Rounds of replacement in a nanobody against an acyl carrier protein

The most distinctive feature of this site is a serine in an Asp-Ser-Leu motif, the residue to which acyl carrier proteins attach their phosphopantetheine arm. The target is the acyl carrier protein from Tistrella, and the binder is a nanobody. All structures here were modelled, and whether a replacement strengthened, weakened or preserved binding was likewise judged by computation, not measurement.

Target sequence: MTTTETWQRAISDWIVENYRRRHGGDPGPVDLDTDIIESRILDSLSIMNFVAFLEELVEREIDIAKIDIENMRTIRRIRDGVLGEVA
Starting nanobody sequence: QVQLQESGGGLVQAGGSLRLSCAASGTIPSDSDDGWYRQAPGKEREFVAAIYSDGTTDYADSVKGRFTISRDNAKNTVYLQMNSLKPEDTAVYYCAVFNLDRREFKLLAYWGQGTQVTVSS

This is the structural model for those sequences.
């Protein structure tokens, strides 16, 4: 798998596992274009923990106060925007 | 506009208990989530526990079954009851309040100053 494909899978897995821990069941369909912010799949504290996960995944610090949350609304935007700037 | 003050830290022997408090001042949106994080020397800050706006809770695996987070909305205070403490729980503990401002697409994060917890063997 490419680095981008590896990140995409890790991101999807984290979101699903976080939802299971939070709510005891699976989220609805979570694909590349699912709006994980408007759907409230991720709440505000989960977003903070998610950024920490992303930092570990890419091995660099991410300042969420300087990231446009619009670029975190979907897995595609995270993969291509937030993490794509690293590659 | 939101200020957080932790209290209840200190020195305790292994197996003991402490109760941390986090008092908030100012206006906190009702859809905010509350959390506790900790940082040991030479380590990154790590998640400990959360109580979400809907009242559900979550815990790091390392503290599950020993720590309990709770919230008293009338007192605007979040608590962390820590039982069966171990030397590896030694850290500065921080409370935090998070809110996603969906109009501005900003994560608002408010942190306390931290309180030291030291667990002696």
């Amino acid at each position: 798998m490419t680095t981008t494909e590896t990140w995409q899978r890790a991101i999807s897995d984290w979101i699903v596992e976080n939802y299971r821990r939070r709510h005891g069941g699976d989220p609805g369909p979570v694909d590349l274009d699912t709006d994980i912010i408007e759907s409230r799949i991720l709440d505000s504290l989960s977003i903070m923990n998610f950024v920490a996960f992303l930092e570990e995944l890419v091995e660099r610090e991410i300042d969420i106060a300087k990231i446009d949350i619009e670029n975190m609304r979907t897995i595609r935007r995270i993969r291509d925007g937030v993490l794509g700037e690293v590659a | 506009q939101v200020q957080l003050q932790e209290s209840g830290g200190g020195l305790v022997q292994a197996g003991g208990s402490l109760r941390l408090s986090c008092a908030a001042s100012g206006t906190i949106p009702s859809d905010s989530d509350d959390g506790w994080y900790r940082q040991a020397p030479g380590k990154e800050r790590e998640f400990v526990a959360a109580i979400y706006s809907d009242g559900t809770t979550d815990y790091a695996d390392s503290v599950k079954g020993r720590f309990t987070i709770s919230r008293d909305n009338a007192k605007n205070t979040v608590y962390l009851q820590m039982n069966s403490l171990k030397p590896e729980d030694t850290a500065v503990y921080y409370c935090a309040v998070f809110n996603l401002d969906r109009r501005e697409f900003k994560l608002l994060a408010y942190w306390g100053q931290g309180t030291q917890v030291t667990v002696s063997s």

Numbering is sequential along each chain, so it differs from the usual antibody schemes. The serine is the target's S44, flanked by D43 and L45. Around it lie an oily patch (I37, I47, M48, I64, I69) and several charged residues, including R21, R22, R40, E70 and R73. In the starting model, the binder's first loop (CDR1) reached the serine through D33, its second (CDR2) faced R21 and R22, and its third (CDR3) covered the oily patch. Each round tested replacements on the incumbent, the best design so far.

Round 1 tried Y52L/F105L. In CDR2, Y52 lay against the target's R22, D43 and L45; in CDR3, F105 covered I69, E70 and R73. The double variant was predicted to bind far more weakly, and the incumbent stayed. The model no longer settled on a reliable placement. Both replacements removed an aromatic ring, which may have cost contact area, though the pair cannot be separated.

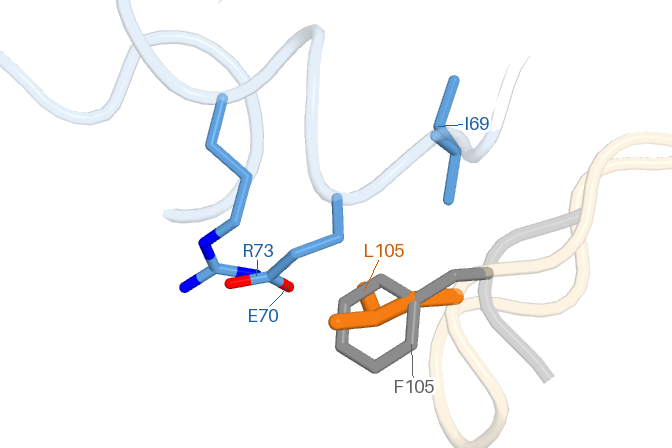
Close-up of F105L in the binder, with the old side chain gray, the new one orange and target residues I69, E70 and R73 blue. These views use one predicted model apiece and draw its polar contacts as dashes; the text follows the consensus of the predictions, so the two can differ.

Round 2 tried D54L/L107I. D54 in CDR2 formed a salt bridge with the target's R22, while L107 in CDR3 touched S44 and I64. Predicted binding was greatly reduced, so neither replacement was kept. No dependable pose emerged. Leucine cannot pair with an arginine's charge, a likely part of the loss; the share due to isoleucine is unknown.

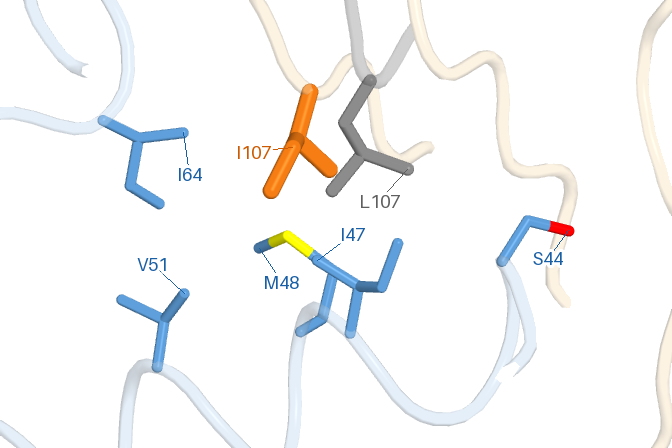
Close-up of L107I in the binder, with target residues S44, I47, M48, V51 and I64.

Round 3 tried A50P/R102T. A50 in CDR2 rested on the target's L45. R102 in CDR3 hydrogen-bonded through its side chain to the backbone of I37 and lay along R40, despite the like charges. Predicted binding was much weaker, and the incumbent stood. The binding pose became uncertain. Threonine is probably too short to replace arginine's reach, but proline's rigidity could also have contributed.

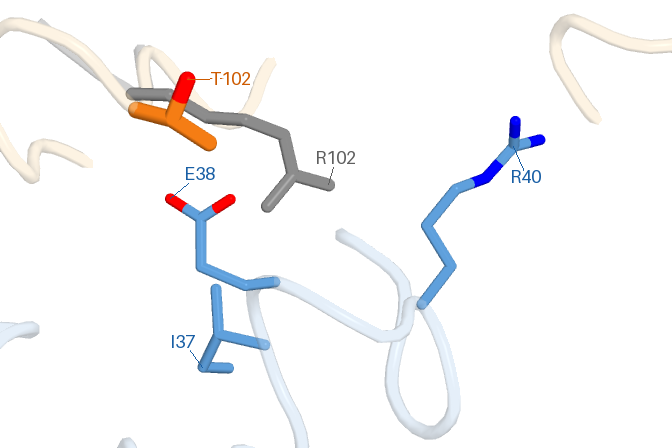
Close-up of R102T in the binder, with target residues I37, E38 and R40.

Round 4 tried D33W/R102Q. The side chain of D33, in CDR1, hydrogen-bonded to S44 and to the backbone of S44 and L45, although it sat near the like-charged D43. R102 had the contacts just described. The variant was predicted to bind far more weakly and was dropped. Its placement could not be trusted. Tryptophan is much larger than aspartate and lacks its carboxylate, a plausible reason for the loss.

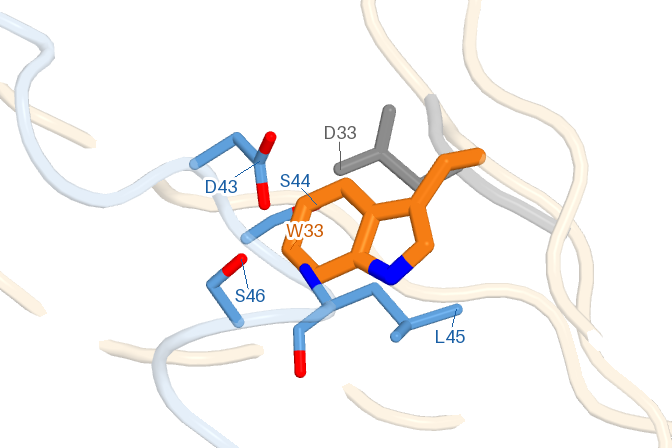
D33W in the binder, laid onto the earlier design's pose, with target residues D43, S44, L45 and S46.

Round 5 tried T56D/R102G. T56 in CDR2 hydrogen-bonded to the target's R22, and R102 again held I37 and R40. Predicted binding fell sharply; the incumbent was unchanged. Again the model gave no firm pose. An aspartate facing R22 looks reasonable on charge alone, so the loss may owe more to glycine, which has no side chain to reach I37. The pairing leaves this unproven.

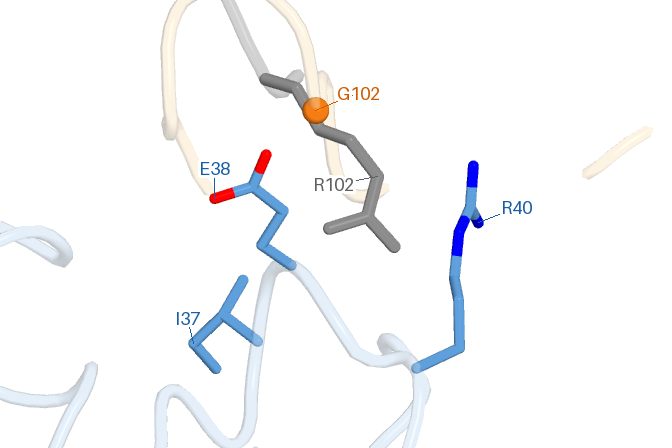
Close-up of R102G in the binder, with target residues I37, E38 and R40.

Round 6 tried F98Y/N99Y, neighbors in CDR3. F98 nestled against S44, L45 and M48 and made a hydrogen bond to S44 through its own backbone; N99 only grazed S44. Predicted binding was far weaker, and neither tyrosine was carried forward. The interface was no longer modelled with confidence. One possible cause is the polar hydroxyl added at 98, where the phenylalanine had met largely oily surroundings.

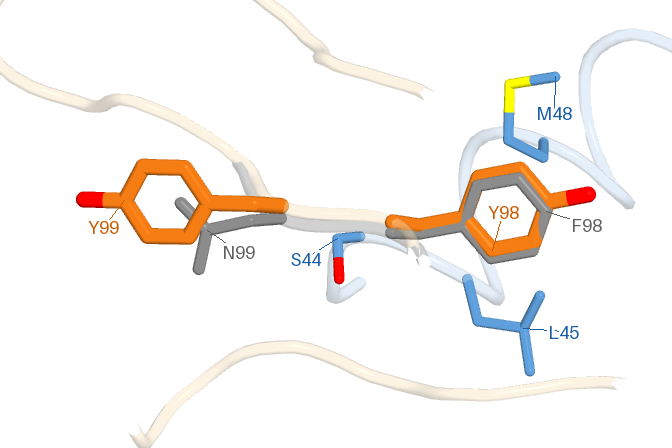
Close-up of F98Y and N99Y in the binder, with target residues S44, L45 and M48.

Round 7 tried D33E/L107I. D33 held S44 and the backbone of S44 and L45; L107 touched S44 and I64. The pair was predicted to bind much more weakly, leaving the incumbent in place. No settled pose was found. Glutamate keeps the negative charge but is longer, so the size of the acid may matter here. Isoleucine may share the blame.

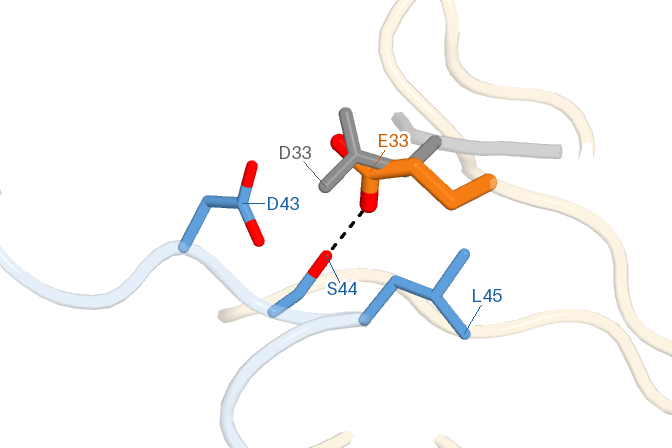
Close-up of D33E in the binder, with target residues D43, S44 and L45.

Round 8 tried N99H/L108N. N99 met S44 only lightly, and L108, also in CDR3, had no lasting contact with the target. Predicted binding was essentially unchanged, and the incumbent was retained. H99 kept the same light contact and N108 still had none, while L107 exchanged its contact with I64 for one with I47. Both positions were marginal to the interface, which probably explains the small effect.

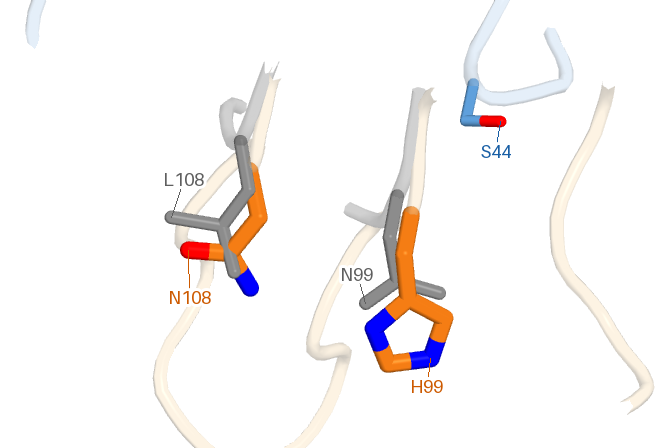
Close-up of N99H and L108N in the binder, with target residue S44.

Round 9 tried D54W/D58R. Both aspartates lie in CDR2, where D54 paired with the target's R22 and D58 with R21. Predicted binding was drastically reduced, and the incumbent stayed. The complex lost its well-defined pose. The replacements removed two negative charges and set a positive one near R21, so lost attraction and added repulsion are likely causes.

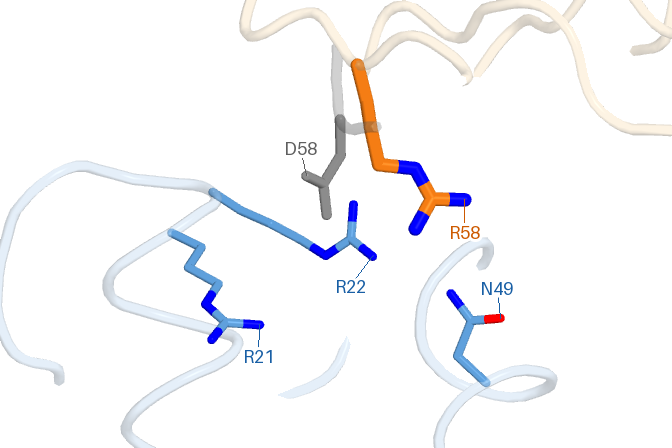
Close-up of D58R in the binder, with target residues R21, R22 and N49.

Round 10 tried Y52F/F105M. Y52 lay against R22, D43 and L45, and F105 against I69, E70 and R73. Predicted binding was improved, and both replacements were carried forward in a new incumbent. F52 kept all three contacts, while M105 kept its own and added I37. L100 also gained I69, and L107 gained I47. Methionine's flexible, oily chain may suit this mixed surface, but the two replacements were not separated.

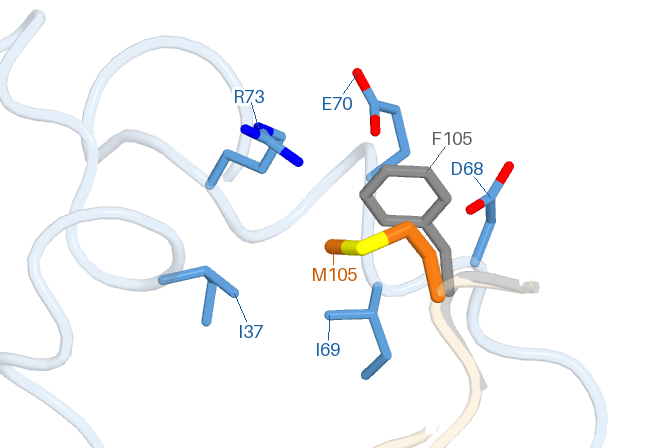
Close-up of F105M in the binder, with target residues I37, D68, I69, E70 and R73.

Round 11 tried D54S/R102Q. D54 was still bridged to R22, and R102 to the backbone of I37. The variant was predicted to bind more weakly, so the incumbent held. S54 only brushed R22, Q102 had slight contact with I37 and R40, and M105 lost I37. Elsewhere, the binder's E44 came near the like-charged E56 of the target. The lost salt bridge is one plausible cause among several.

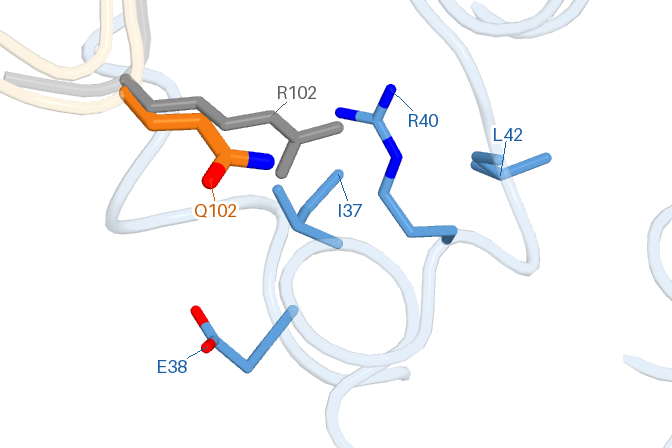
Close-up of R102Q in the binder, with target residues I37, E38, R40 and L42.

Round 12 tried N99H/L107Y. N99 had its light contact with S44, while L107 now lay against S44, I47, M48 and I64. The result was stronger predicted binding, and both replacements entered the incumbent. H99 changed little. Y107 still covered S44, I47 and I64, and its side chain hydrogen-bonded to the backbone of S44 and M48, even as L100 lost I47 and I69. Those new polar contacts are the likeliest source of the gain.

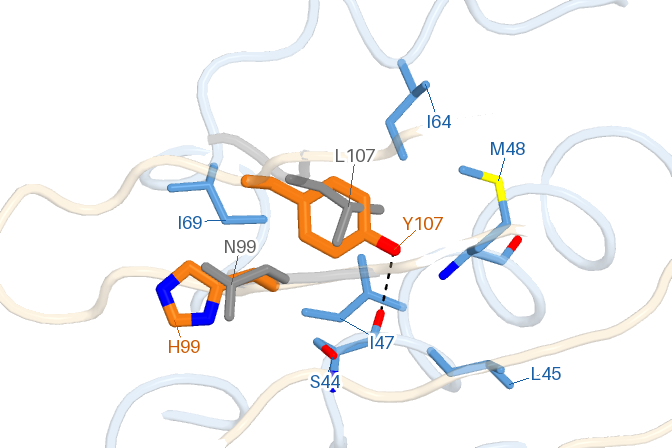
Close-up of L107Y and N99H in the binder, with target residues S44, L45, I47, M48, I64 and I69.

Round 13 tried F98K/A109P. F98 sat against S44, L45 and M48, and A109, also in CDR3, lightly met M48. Predicted binding was far weaker, and the incumbent remained. The modelled pose was not reliable. Lysine puts a charge where an aromatic ring had met leucine and methionine, a probable mismatch, though proline may also have disturbed the loop.

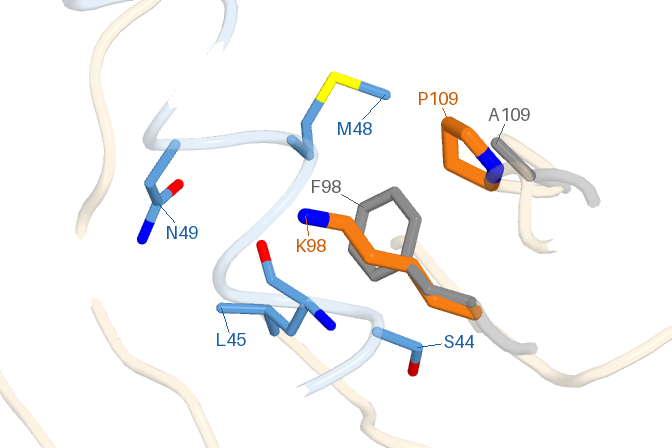
F98K and A109P in the binder, laid onto the earlier design's pose, with target residues S44, L45, M48 and N49.

Round 14 tried D34A/D54T. D34 in CDR1 made slight contact with L45, and D54 bridged to R22. Predicted binding was reduced, and neither replacement was kept. A34 kept the slight contact, T54 only skimmed R22, and M105 lost E70. Threonine carries no charge to pair with arginine, which probably contributed.

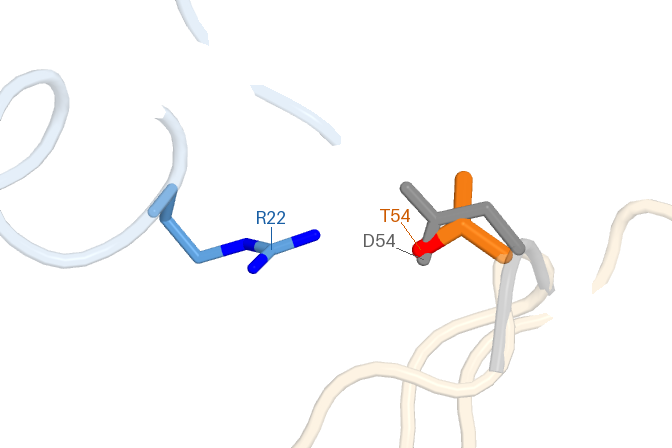
Close-up of D54T in the binder, with target residue R22.

Round 15 tried A50K/Y107F. A50 rested on L45; Y107 combined its hydrogen bonds to the S44 and M48 backbone with contacts to S44, I47 and I64. The variant was predicted to bind far more weakly, and the incumbent stood. Its pose was left unresolved. Phenylalanine lacks the hydroxyl needed for those hydrogen bonds, while lysine brings bulk and charge to L45; either could have hurt.

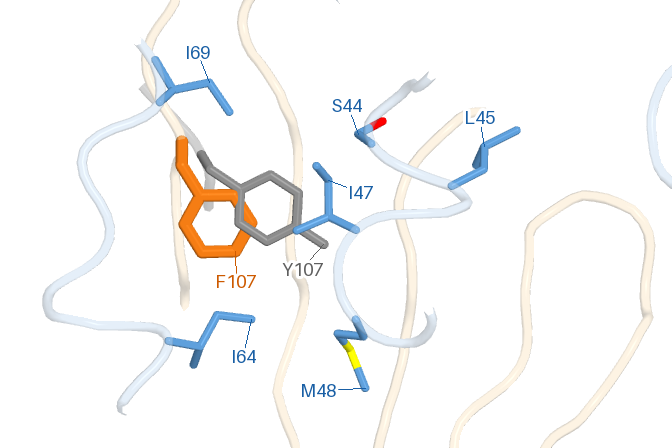
Close-up of Y107F in the binder, with target residues S44, L45, I47, M48, I64 and I69.

Round 16 tried A50G/L100V. A50 touched L45, and L100 in CDR3 had only faint contact with I37, S44, I47 and I69. The variant was predicted to bind more tightly, and both replacements joined the incumbent. G50 made less contact with L45, whereas V100 sat firmly against S44. The smaller valine may fit better beside the serine, but glycine's part remains unknown.

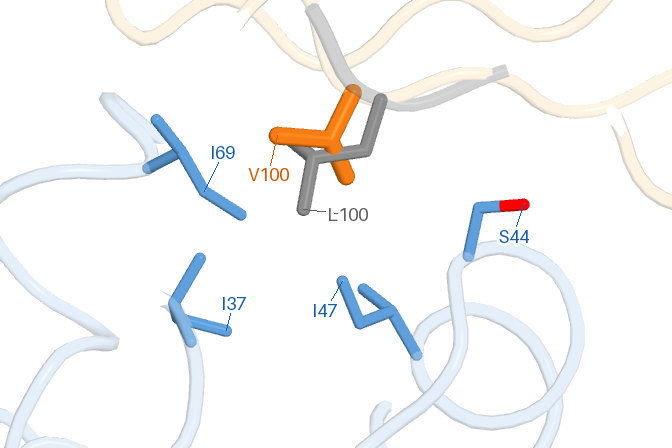
Close-up of L100V in the binder, with target residues I37, S44, I47 and I69.

Round 17 tried D33Q/Y107L. D33 held S44 and the backbone of S44 and L45. Y107 bonded to the S44 and M48 backbone and covered S44, I47, M48, I64 and I69. Predicted binding dropped steeply, and the incumbent was kept. No trustworthy pose remained. Glutamine loses aspartate's charge and leucine loses tyrosine's hydroxyl, so both may have contributed.

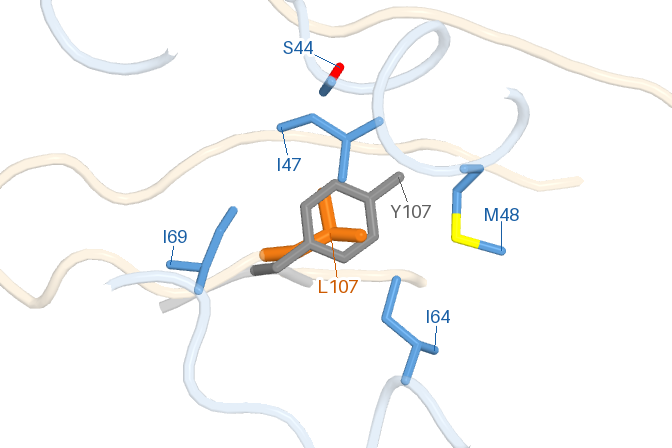
Close-up of Y107L in the binder, with target residues S44, I47, M48, I64 and I69.

Round 18 tried F52S/Y107V. F52 lay against R22, D43 and L45, and Y107 had the broad contacts just listed. Predicted binding was much weaker, and the incumbent remained. This time the pose was clear. S52 hydrogen-bonded to R22 and D43, but V107 touched only I47 and M48. R102 gained a salt bridge with E38 yet left R40, and F47 and W111 lost contacts with L45 and M48. New polar contacts apparently did not repay the lost aromatic surface.

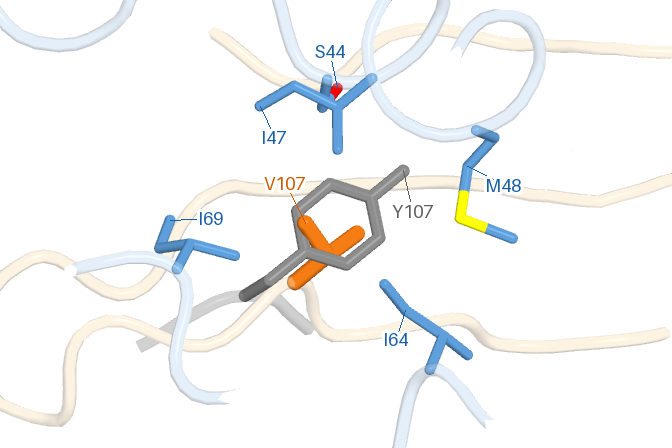
Close-up of Y107V in the binder, with target residues S44, I47, M48, I64 and I69.

Round 19 tried F52Y/M105F. F52 lay against R22, D43 and L45, and M105 against I37, I69, E70 and R73. The pair was predicted to bind more weakly, and the incumbent stayed. Y52 and F105 touched the same residues as before, so the contacts do not explain the loss.

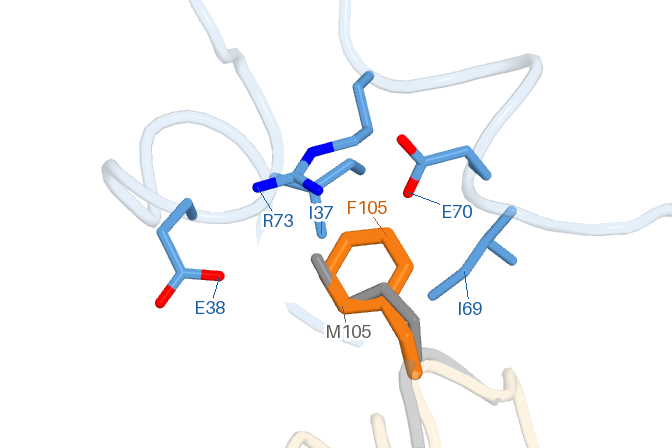
Close-up of M105F in the binder, with target residues I37, E38, I69, E70 and R73.

The best design was therefore the incumbent from round 16, carrying A50G/Y52F/N99H/L100V/F105M/L107Y. It was predicted to bind far more tightly than the starting nanobody.

Best nanobody sequence: QVQLQESGGGLVQAGGSLRLSCAASGTIPSDSDDGWYRQAPGKEREFVAGIFSDGTTDYADSVKGRFTISRDNAKNTVYLQMNSLKPEDTAVYYCAVFHVDRREMKYLAYWGQGTQVTVSS

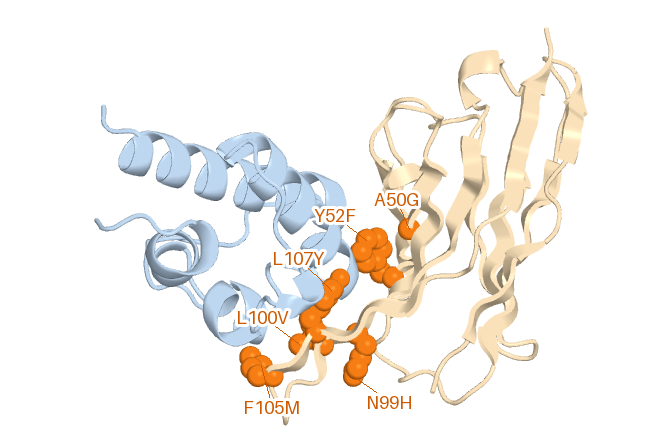
The whole final complex, with the target pale blue, the binder pale orange and the side chains that differ from the start shown as orange spheres.

The predictions favor a binder that holds S44 from two sides. At 33, they favor aspartate: glutamate, glutamine and tryptophan each appeared in much weaker pairs. At 107, tyrosine fits best, joining an aromatic surface to hydrogen bonds with the backbone of S44 and M48. At 98, keep phenylalanine, and avoid added polarity or charge. Position 52 favors an aromatic ring, with phenylalanine and methionine at 105 the preferred combination. Small residues suit 50, and valine suits 100 alongside glycine there.

Around this center, charge matters. Acids at 54 and 58 suit R22 and R21, although the 54 bridge is not among the final model's main contacts. Arginine at 102 is worth keeping for its reach to I37, even beside R40. Avoid positive charge facing R21 and uncharged substitutes at 54. Because every round changed two residues, these remain leanings rather than proven single effects.